# Engineering a nanobody against a YpoC family protein

Target, a YpoC family protein from Macrococcus: MNTRVKELEQILDVYSSERMLNSNEAKQLLDEYYHYILHLMNELNGVSHEKQVSSFTIKPLNYDERIQYINERKYHFMGYQQMKTMINELNKLIAVQHIKKKRQQ

Starting nanobody, numbered sequentially along the chain: QVQLVESGGGSVQAGGSLRLSCAASGRISDRVLVAWFRQAPGKERENVAVIWWSGGRTYYAESVKGRFTISRDNAKNTVYLQMNSLKPEDTAVYYCAALVEELNPYGNPIGVIYWGQGTQVTVSS

Structure prediction before any mutation:
């Protein structure tokens, strides 16, 4: 887990519990958190810069629908919860990919 | 550059009180909030209390409501956590954190989170 991502979650969880995710300061943190999803997608797909969400070949289950869901609710607790779930799934997919690479000769 | 230094930790018997201080040094631009977190052995770090700088709104975790009070002293640039009726389950390292709005080199606001190094609180039965 990236240290910055963990910091974001710790602060954003407070904003979420207080129903303040639509505040200006929370929006800035949520935008950063969302962009981290794209960085993980690039890592998973072996690319050096961000792509539009529909162009990736290796994706979490239902990725395209879930990204659309997130973008419609980015500053709402439901969108934030989906981003947390997506990041957790992406970290697991990346970890599996690293295990497969270590098994290659 | 902002540094946060916690103090006031120590050992106390159940039912006792401690007051933690979080002193900020350096130039602080637009402080948004200060929060106390704690991490007990083998557990994830959890939020304890928050004070928002504008308006003075506060938040407390359910486990500490009515026992802990967060406050600030603007003259001393310090935030306090008054911990009363302490229980053994309050034993943890306590961290303060500050969310600060700063400007990046292009003049746009960004949120920066500063953390202290932590202070140990031990509550014996």
């Amino acid at each position: 887990m990236n240290t910055r991502v963990k910091e974001l979650e710790q602060i954003l969880d407070v904003y979420s519990s207080e129903r303040m995710l639509n505040s200006n300061e929370a929006k800035q943190l949520l935008d950063e958190y969302y962009h981290y999803i794209l960085h993980l997608m690039n890592e998973l797909n072996g690319v050096s810069h961000e792509k539009q969400v529909s162009s990736f070949t290796i994706k979490p289950l239902n990725y395209d629908e879930r990204i659309q869901y997130i973008n419609e609710r980015k500053y709402h607790f439901m969108g934030y919860q989906q981003m947390k779930t997506m990041i957790n799934e992406l970290n697991k997919l990346i970890a599996v990919q690293h295990i497969k690479k270590k098994r290659q000769q | 550059q902002v540094q946060l230094v916690e103090s006031g930790g120590g050992s106390v018997q159940a039912g006792g009180s401690l007051r933690l201080s979080c002193a900020a040094s350096g130039r602080i631009s637009d402080r948004v909030l200060v929060a106390w977190f704690r991490q007990a052995p083998g557990k994830e770090r959890e939020n304890v209390a928050v004070i928002w700088w504008s308006g003075g709104r506060t938040y407390y975790a359910e486990s500490v409501k009515g026992r802990f009070t967060i406050s600030r002293d603007n003259a001393k640039n310090t935030v306090y956590l008054q911990m009363n009726s302490l229980k053994p389950e309050d034993t943890a390292v306590y961290y303060c954190a500050a969310l600060v709005e700063e400007l990046n080199p292009y003049g746009n606001p960004i949120g920066v989170i500063y953390w202290g190094q932590g202070t140990q609180v031990t509550v014996s039965s």

All structures and outcomes here are computer predictions, with binding ranked by a model's score rather than measured.

## CDR2 and its surroundings

The first variant combines p.Trp52Phe and p.Trp53Ser and ranks far worse than the starting design, which remains the current lead. The binder's Trp52 rests against target Val14 and Met20, while its Trp53 has no lasting contact. The variant cannot be placed reliably, and the smaller ring at 52 is the likelier cause.

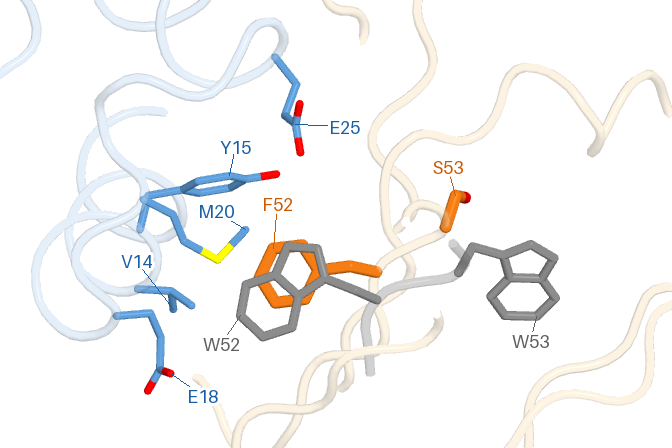
Substitutions p.Trp52Phe and p.Trp53Ser near target Val14, Tyr15 and Met20, with old side chains gray, new ones orange and target residues blue. Here and below, any dashes link polar atoms that lie close in one sampled model; the discussion ignores those that don't recur across predictions.

On its own, p.Trp52Lys is also far inferior by the score and yields no dependable binding mode. A flexible, charged lysine is probably a poor cover for target Val14 and Met20, which suit a broad, nonpolar ring.

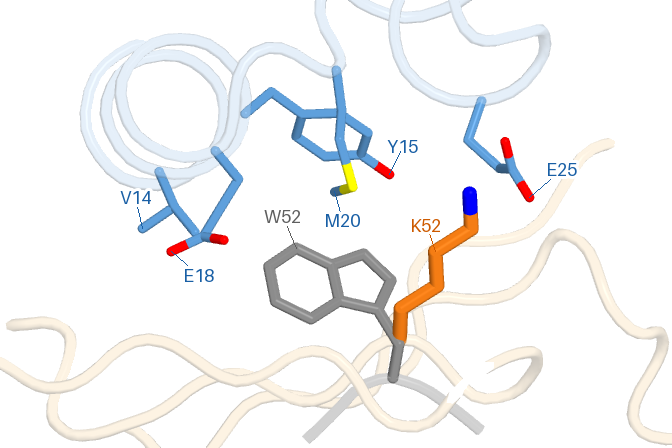
Substitution p.Trp52Lys near target Val14, Tyr15 and Met20.

Pairing p.Arg57Ser with p.Leu99Glu ranks far worse, leaving the binder's placement uncertain. In the current lead, Arg57 forms a salt bridge with target Glu18 and touches Met20, while binder Leu99 lies against target Tyr15 and Leu29. Serine cannot supply the charge, and glutamate puts an acid on a hydrophobic patch, so either could be responsible.

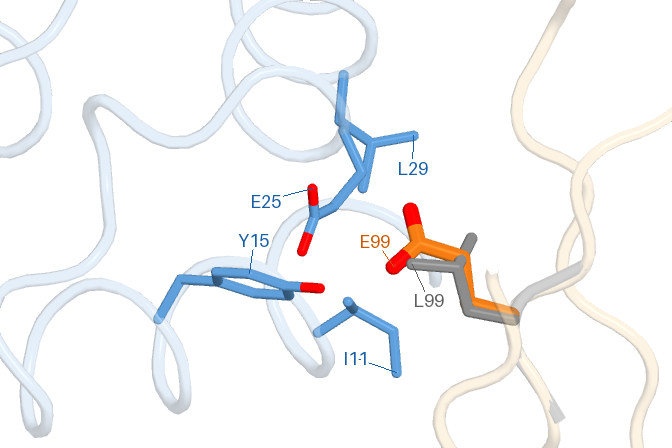
Substitution p.Leu99Glu, overlaid on the earlier pose, near target Tyr15, Glu25 and Leu29.

## CDR1 and CDR3 around target Tyr15 and Leu29

The variant with p.Leu33Tyr and p.Glu101Tyr is inferior by the score. Binder Leu33 normally meets target Tyr15, and binder Glu101 only grazes target Gln28. The larger rings may crowd the interface, but no trustworthy pose emerges to show it.

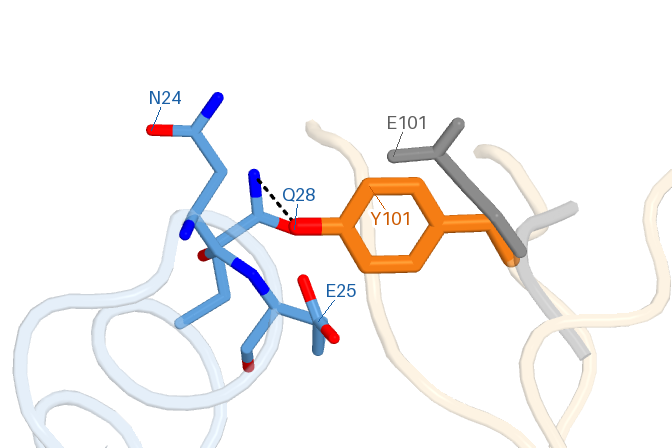
Substitution p.Glu101Tyr near target Asn24, Glu25 and Gln28.

Combining p.Leu33Tyr with p.Tyr59Arg ranks far worse, again without a settled pose. Binder Tyr59 lies against target Glu18, so arginine might seem a natural partner. Both variants containing Tyr33 lose ground, which casts suspicion on it, although neither tests it alone.

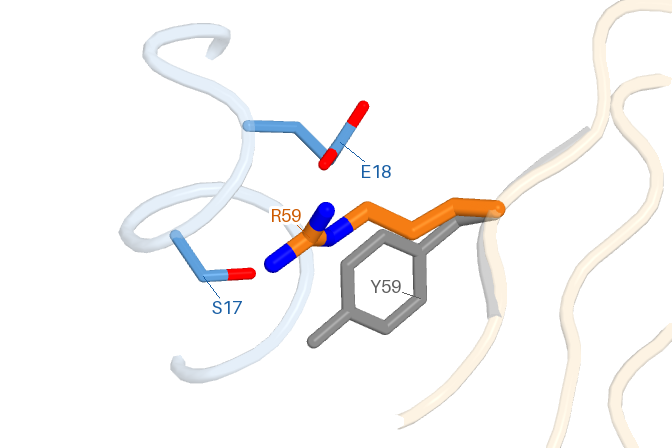
Substitution p.Tyr59Arg, overlaid on the earlier pose, near target Ser17 and Glu18.

Together, p.Glu101Ser and p.Gly111Asp are far inferior by the score and give no reliable complex. Binder Gly111 hydrogen-bonds to target Arg4 through its backbone. An aspartate there would probably face target Leu29 and the acidic Glu25, an unfavorable setting, though Ser101 may contribute too.

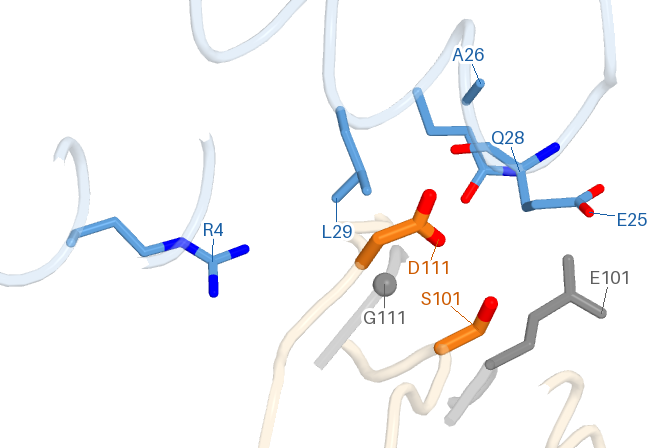
Substitutions p.Gly111Asp and p.Glu101Ser, overlaid on the earlier pose, near target Arg4, Glu25, Gln28 and Leu29.

With p.Leu99Arg and p.Ile110Thr, the design ranks far worse and its orientation is unresolved. Binder Ile110 merely brushes target Gln28, so the loss of Leu99 against target Tyr15 and Leu29 is the stronger suspect. Either charge at 99 has now accompanied a steep fall, suggesting a preference for a nonpolar residue.

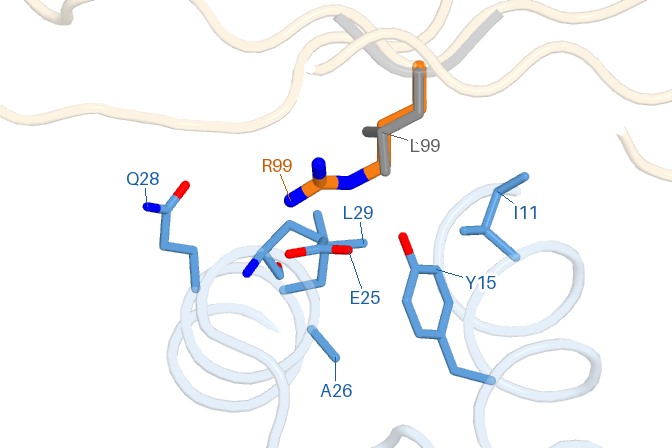
Substitution p.Leu99Arg, overlaid on the earlier pose, near target Tyr15, Glu25 and Leu29.

The single substitution p.Gly111Leu ranks better and becomes the current lead. Leucine keeps the backbone hydrogen bond to target Arg4 and adds packing against Glu25, Gln28 and Leu29, apparently filling space that glycine leaves empty.

Other contacts shift as well. Binder Tyr59 reaches target Val14, while binder Leu99, Ile113 and Trp115 lose touch with target Tyr15, Ile11 and Gln10, respectively. The new packing seems to outweigh these losses.

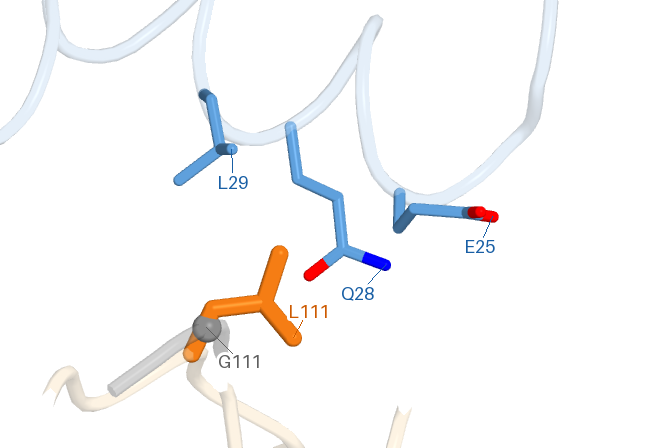
Substitution p.Gly111Leu near target Glu25, Gln28 and Leu29.

## The center and rim of the interface

Adding p.Ile28Thr and p.Trp52Phe to the current lead ranks far worse. Binder residue 28 makes no persistent contact in either form. Trp52 in this lead touches target Val14, Tyr15 and Met20 and hydrogen-bonds to Tyr15. Phenylalanine, smaller and lacking the indole NH, loses Val14 and the hydrogen bond, and binder Arg57 slips off target Met20. Every replacement of Trp52 tried so far points to a need for tryptophan's size and shape.

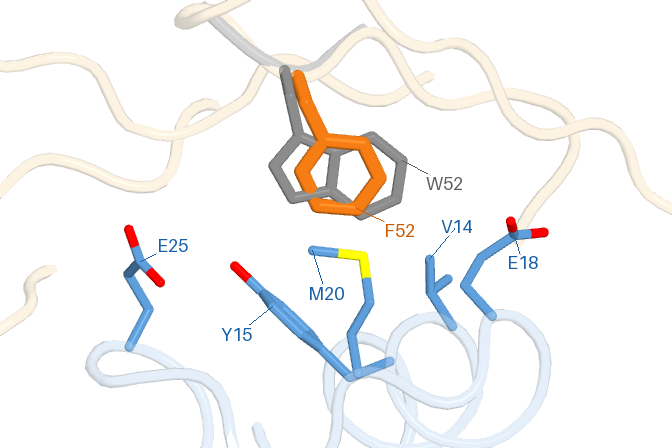
Substitution p.Trp52Phe near target Val14, Tyr15 and Met20.

The pair p.Arg31Ile and p.Asn104Asp is superior by the score, and both substitutions enter the current lead. Neither position engages the target consistently before or after, and binder Phe37 loses its contact with target Ile11. The contacts do not explain this gain.

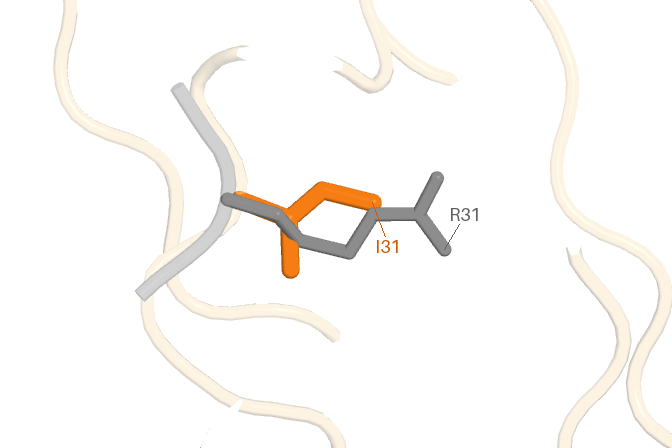
Substitution p.Arg31Ile, with no target residue close enough to draw.

A variant carrying p.Ile110Thr and p.Ile113Asn ranks worse and is set aside. Thr110 still just skims target Gln28, and Asn113 lies against target Glu7 as isoleucine does. Both substitutions reduce nonpolar surface, a possible cost, but the contacts reveal no clear cause.

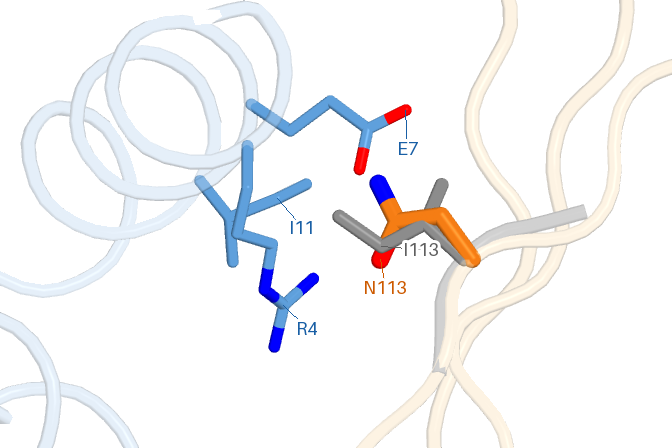
Substitution p.Ile113Asn near target Arg4, Glu7 and Ile11.

The substitution p.Leu103Arg leaves the ranking essentially unchanged and is not kept. Neither side chain holds a contact with the target, which probably explains why so different a residue is tolerated.

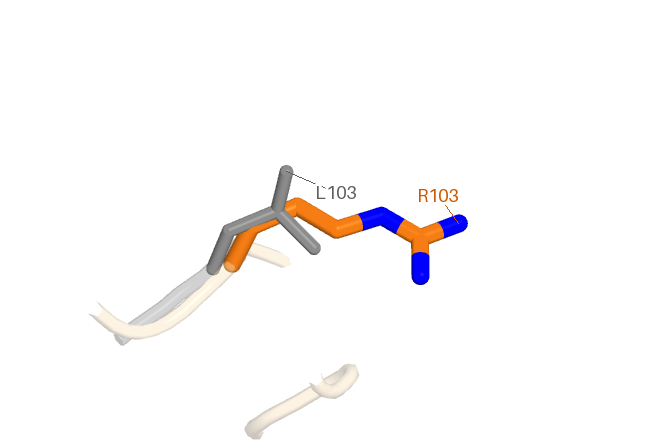
Substitution p.Leu103Arg, with no target residue close enough to draw.

## Around the target's charged residues

Introducing p.Tyr59His with p.Glu101Lys ranks better, making this variant the current lead. Like tyrosine, His59 touches target Val14 and Glu18; it gives up Ser17 but gains a hydrogen bond to Glu18. Where binder Glu101 only grazes target Gln28, Lys101 lies along target Glu25 and forms a salt bridge with it. Binder Phe37 also regains target Ile11. Each substitution offers a target carboxylate a complementary partner, so the gain cannot be assigned to just one.

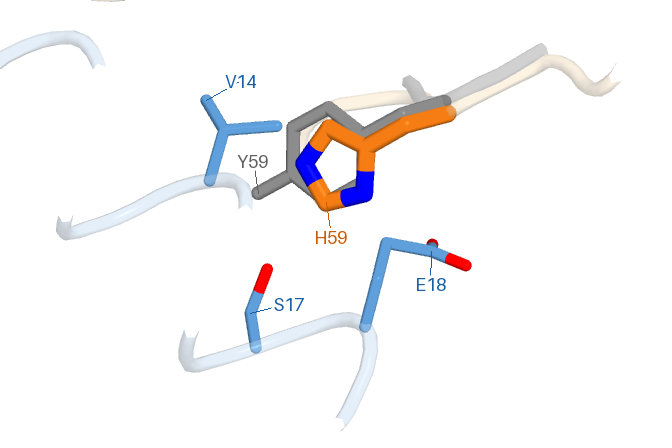
Substitution p.Tyr59His near target Val14, Ser17 and Glu18.

By the score, p.Val112Asp is about level with the current lead, which stays in place. Aspartate, like valine, hardly reaches target Arg4, and no salt bridge appears. Binder Leu99 picks up a contact with target Leu29, without evident benefit.

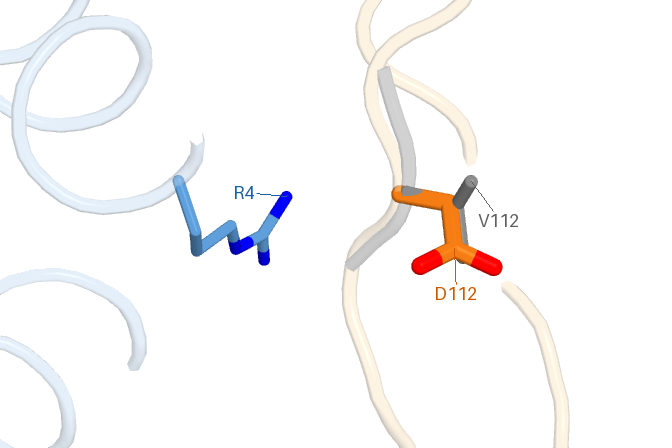
Substitution p.Val112Asp near target Arg4.

The combination of p.His59Leu and p.Ile113His is far inferior by the score and has no convincing pose. Leucine's side chain cannot reproduce the hydrogen bond from binder His59 to target Glu18, and histidine may fit poorly where binder Ile113 meets target Glu7. Their effects cannot be separated.

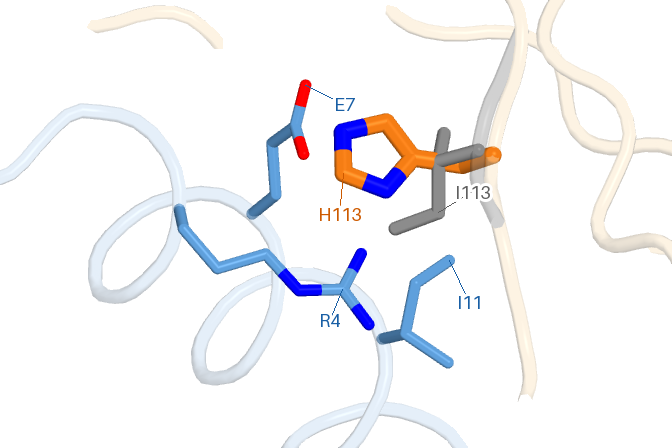
Substitution p.Ile113His, overlaid on the earlier pose, near target Arg4, Glu7 and Ile11.

With p.Val32Ile and p.Leu111Glu, the design ranks worse, and neither is retained. Ile32 touches target Glu25 as valine does. Glu111 preserves the backbone bond to target Arg4 and the contacts with Glu25, Gln28 and Leu29, but binder Lys101 loses its salt bridge to target Glu25. An acid beside that glutamate plausibly upsets the local charge pairing, consistent with the earlier Asp111 variant, though neither acid is tested alone.

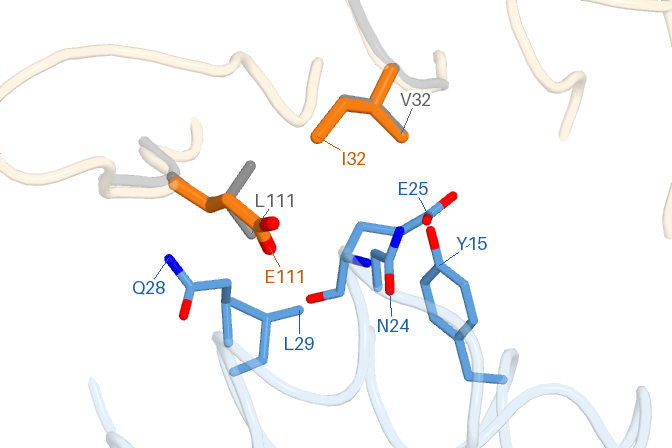
Substitutions p.Leu111Glu and p.Val32Ile near target Glu25, Gln28 and Leu29.

## The assembled interface

The best design carries p.Arg31Ile, p.Tyr59His, p.Glu101Lys, p.Asn104Asp and p.Gly111Leu. It ranks far better than the start, and its interface is predicted with confidence.

Its sequence is: QVQLVESGGGSVQAGGSLRLSCAASGRISDIVLVAWFRQAPGKERENVAVIWWSGGRTHYAESVKGRFTISRDNAKNTVYLQMNSLKPEDTAVYYCAALVKELDPYGNPILVIYWGQGTQVTVSS

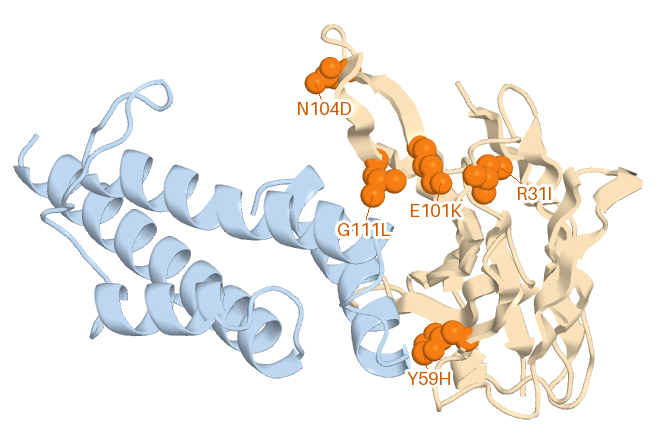
The whole final complex, with the target pale blue, the binder pale orange and side chains that differ from the start as orange spheres.

## What the target asks of a binder

The predictions favor a hydrophobic center on the mostly helical site. Binder Trp52 covers target Val14, Tyr15 and Met20, supported by binder Leu33 on Tyr15 and by Asn47 and Val50 on Val14. Binder Leu111 supplies a nonpolar side chain against target Glu25, Gln28 and Leu29 while its backbone bonds to Arg4. Positions 52 and 111 have the clearest evidence, since each is tested by a single substitution.

Around this center, the predictions favor positive charges and hydrogen-bond donors facing the target's glutamates: binder Arg57 and His59 at Glu18, Lys101 at Glu25, and Trp115 at Glu7, which binder Ile113 also touches. Further contacts, never varied, join binder Phe37 to target Gln10 and Ile11, binder Glu44 to target Lys6, and the backbone of binder Pro109 to target Gln28.

The main thing to avoid is replacing Trp52. Evidence from paired substitutions also argues against acids at binder position 111, charges at 99, tyrosine at 33, polar residues at 113, and giving up the Glu18 partners at 57 and 59. Binder positions 103 and 112 each accept a charge with little change in predicted binding.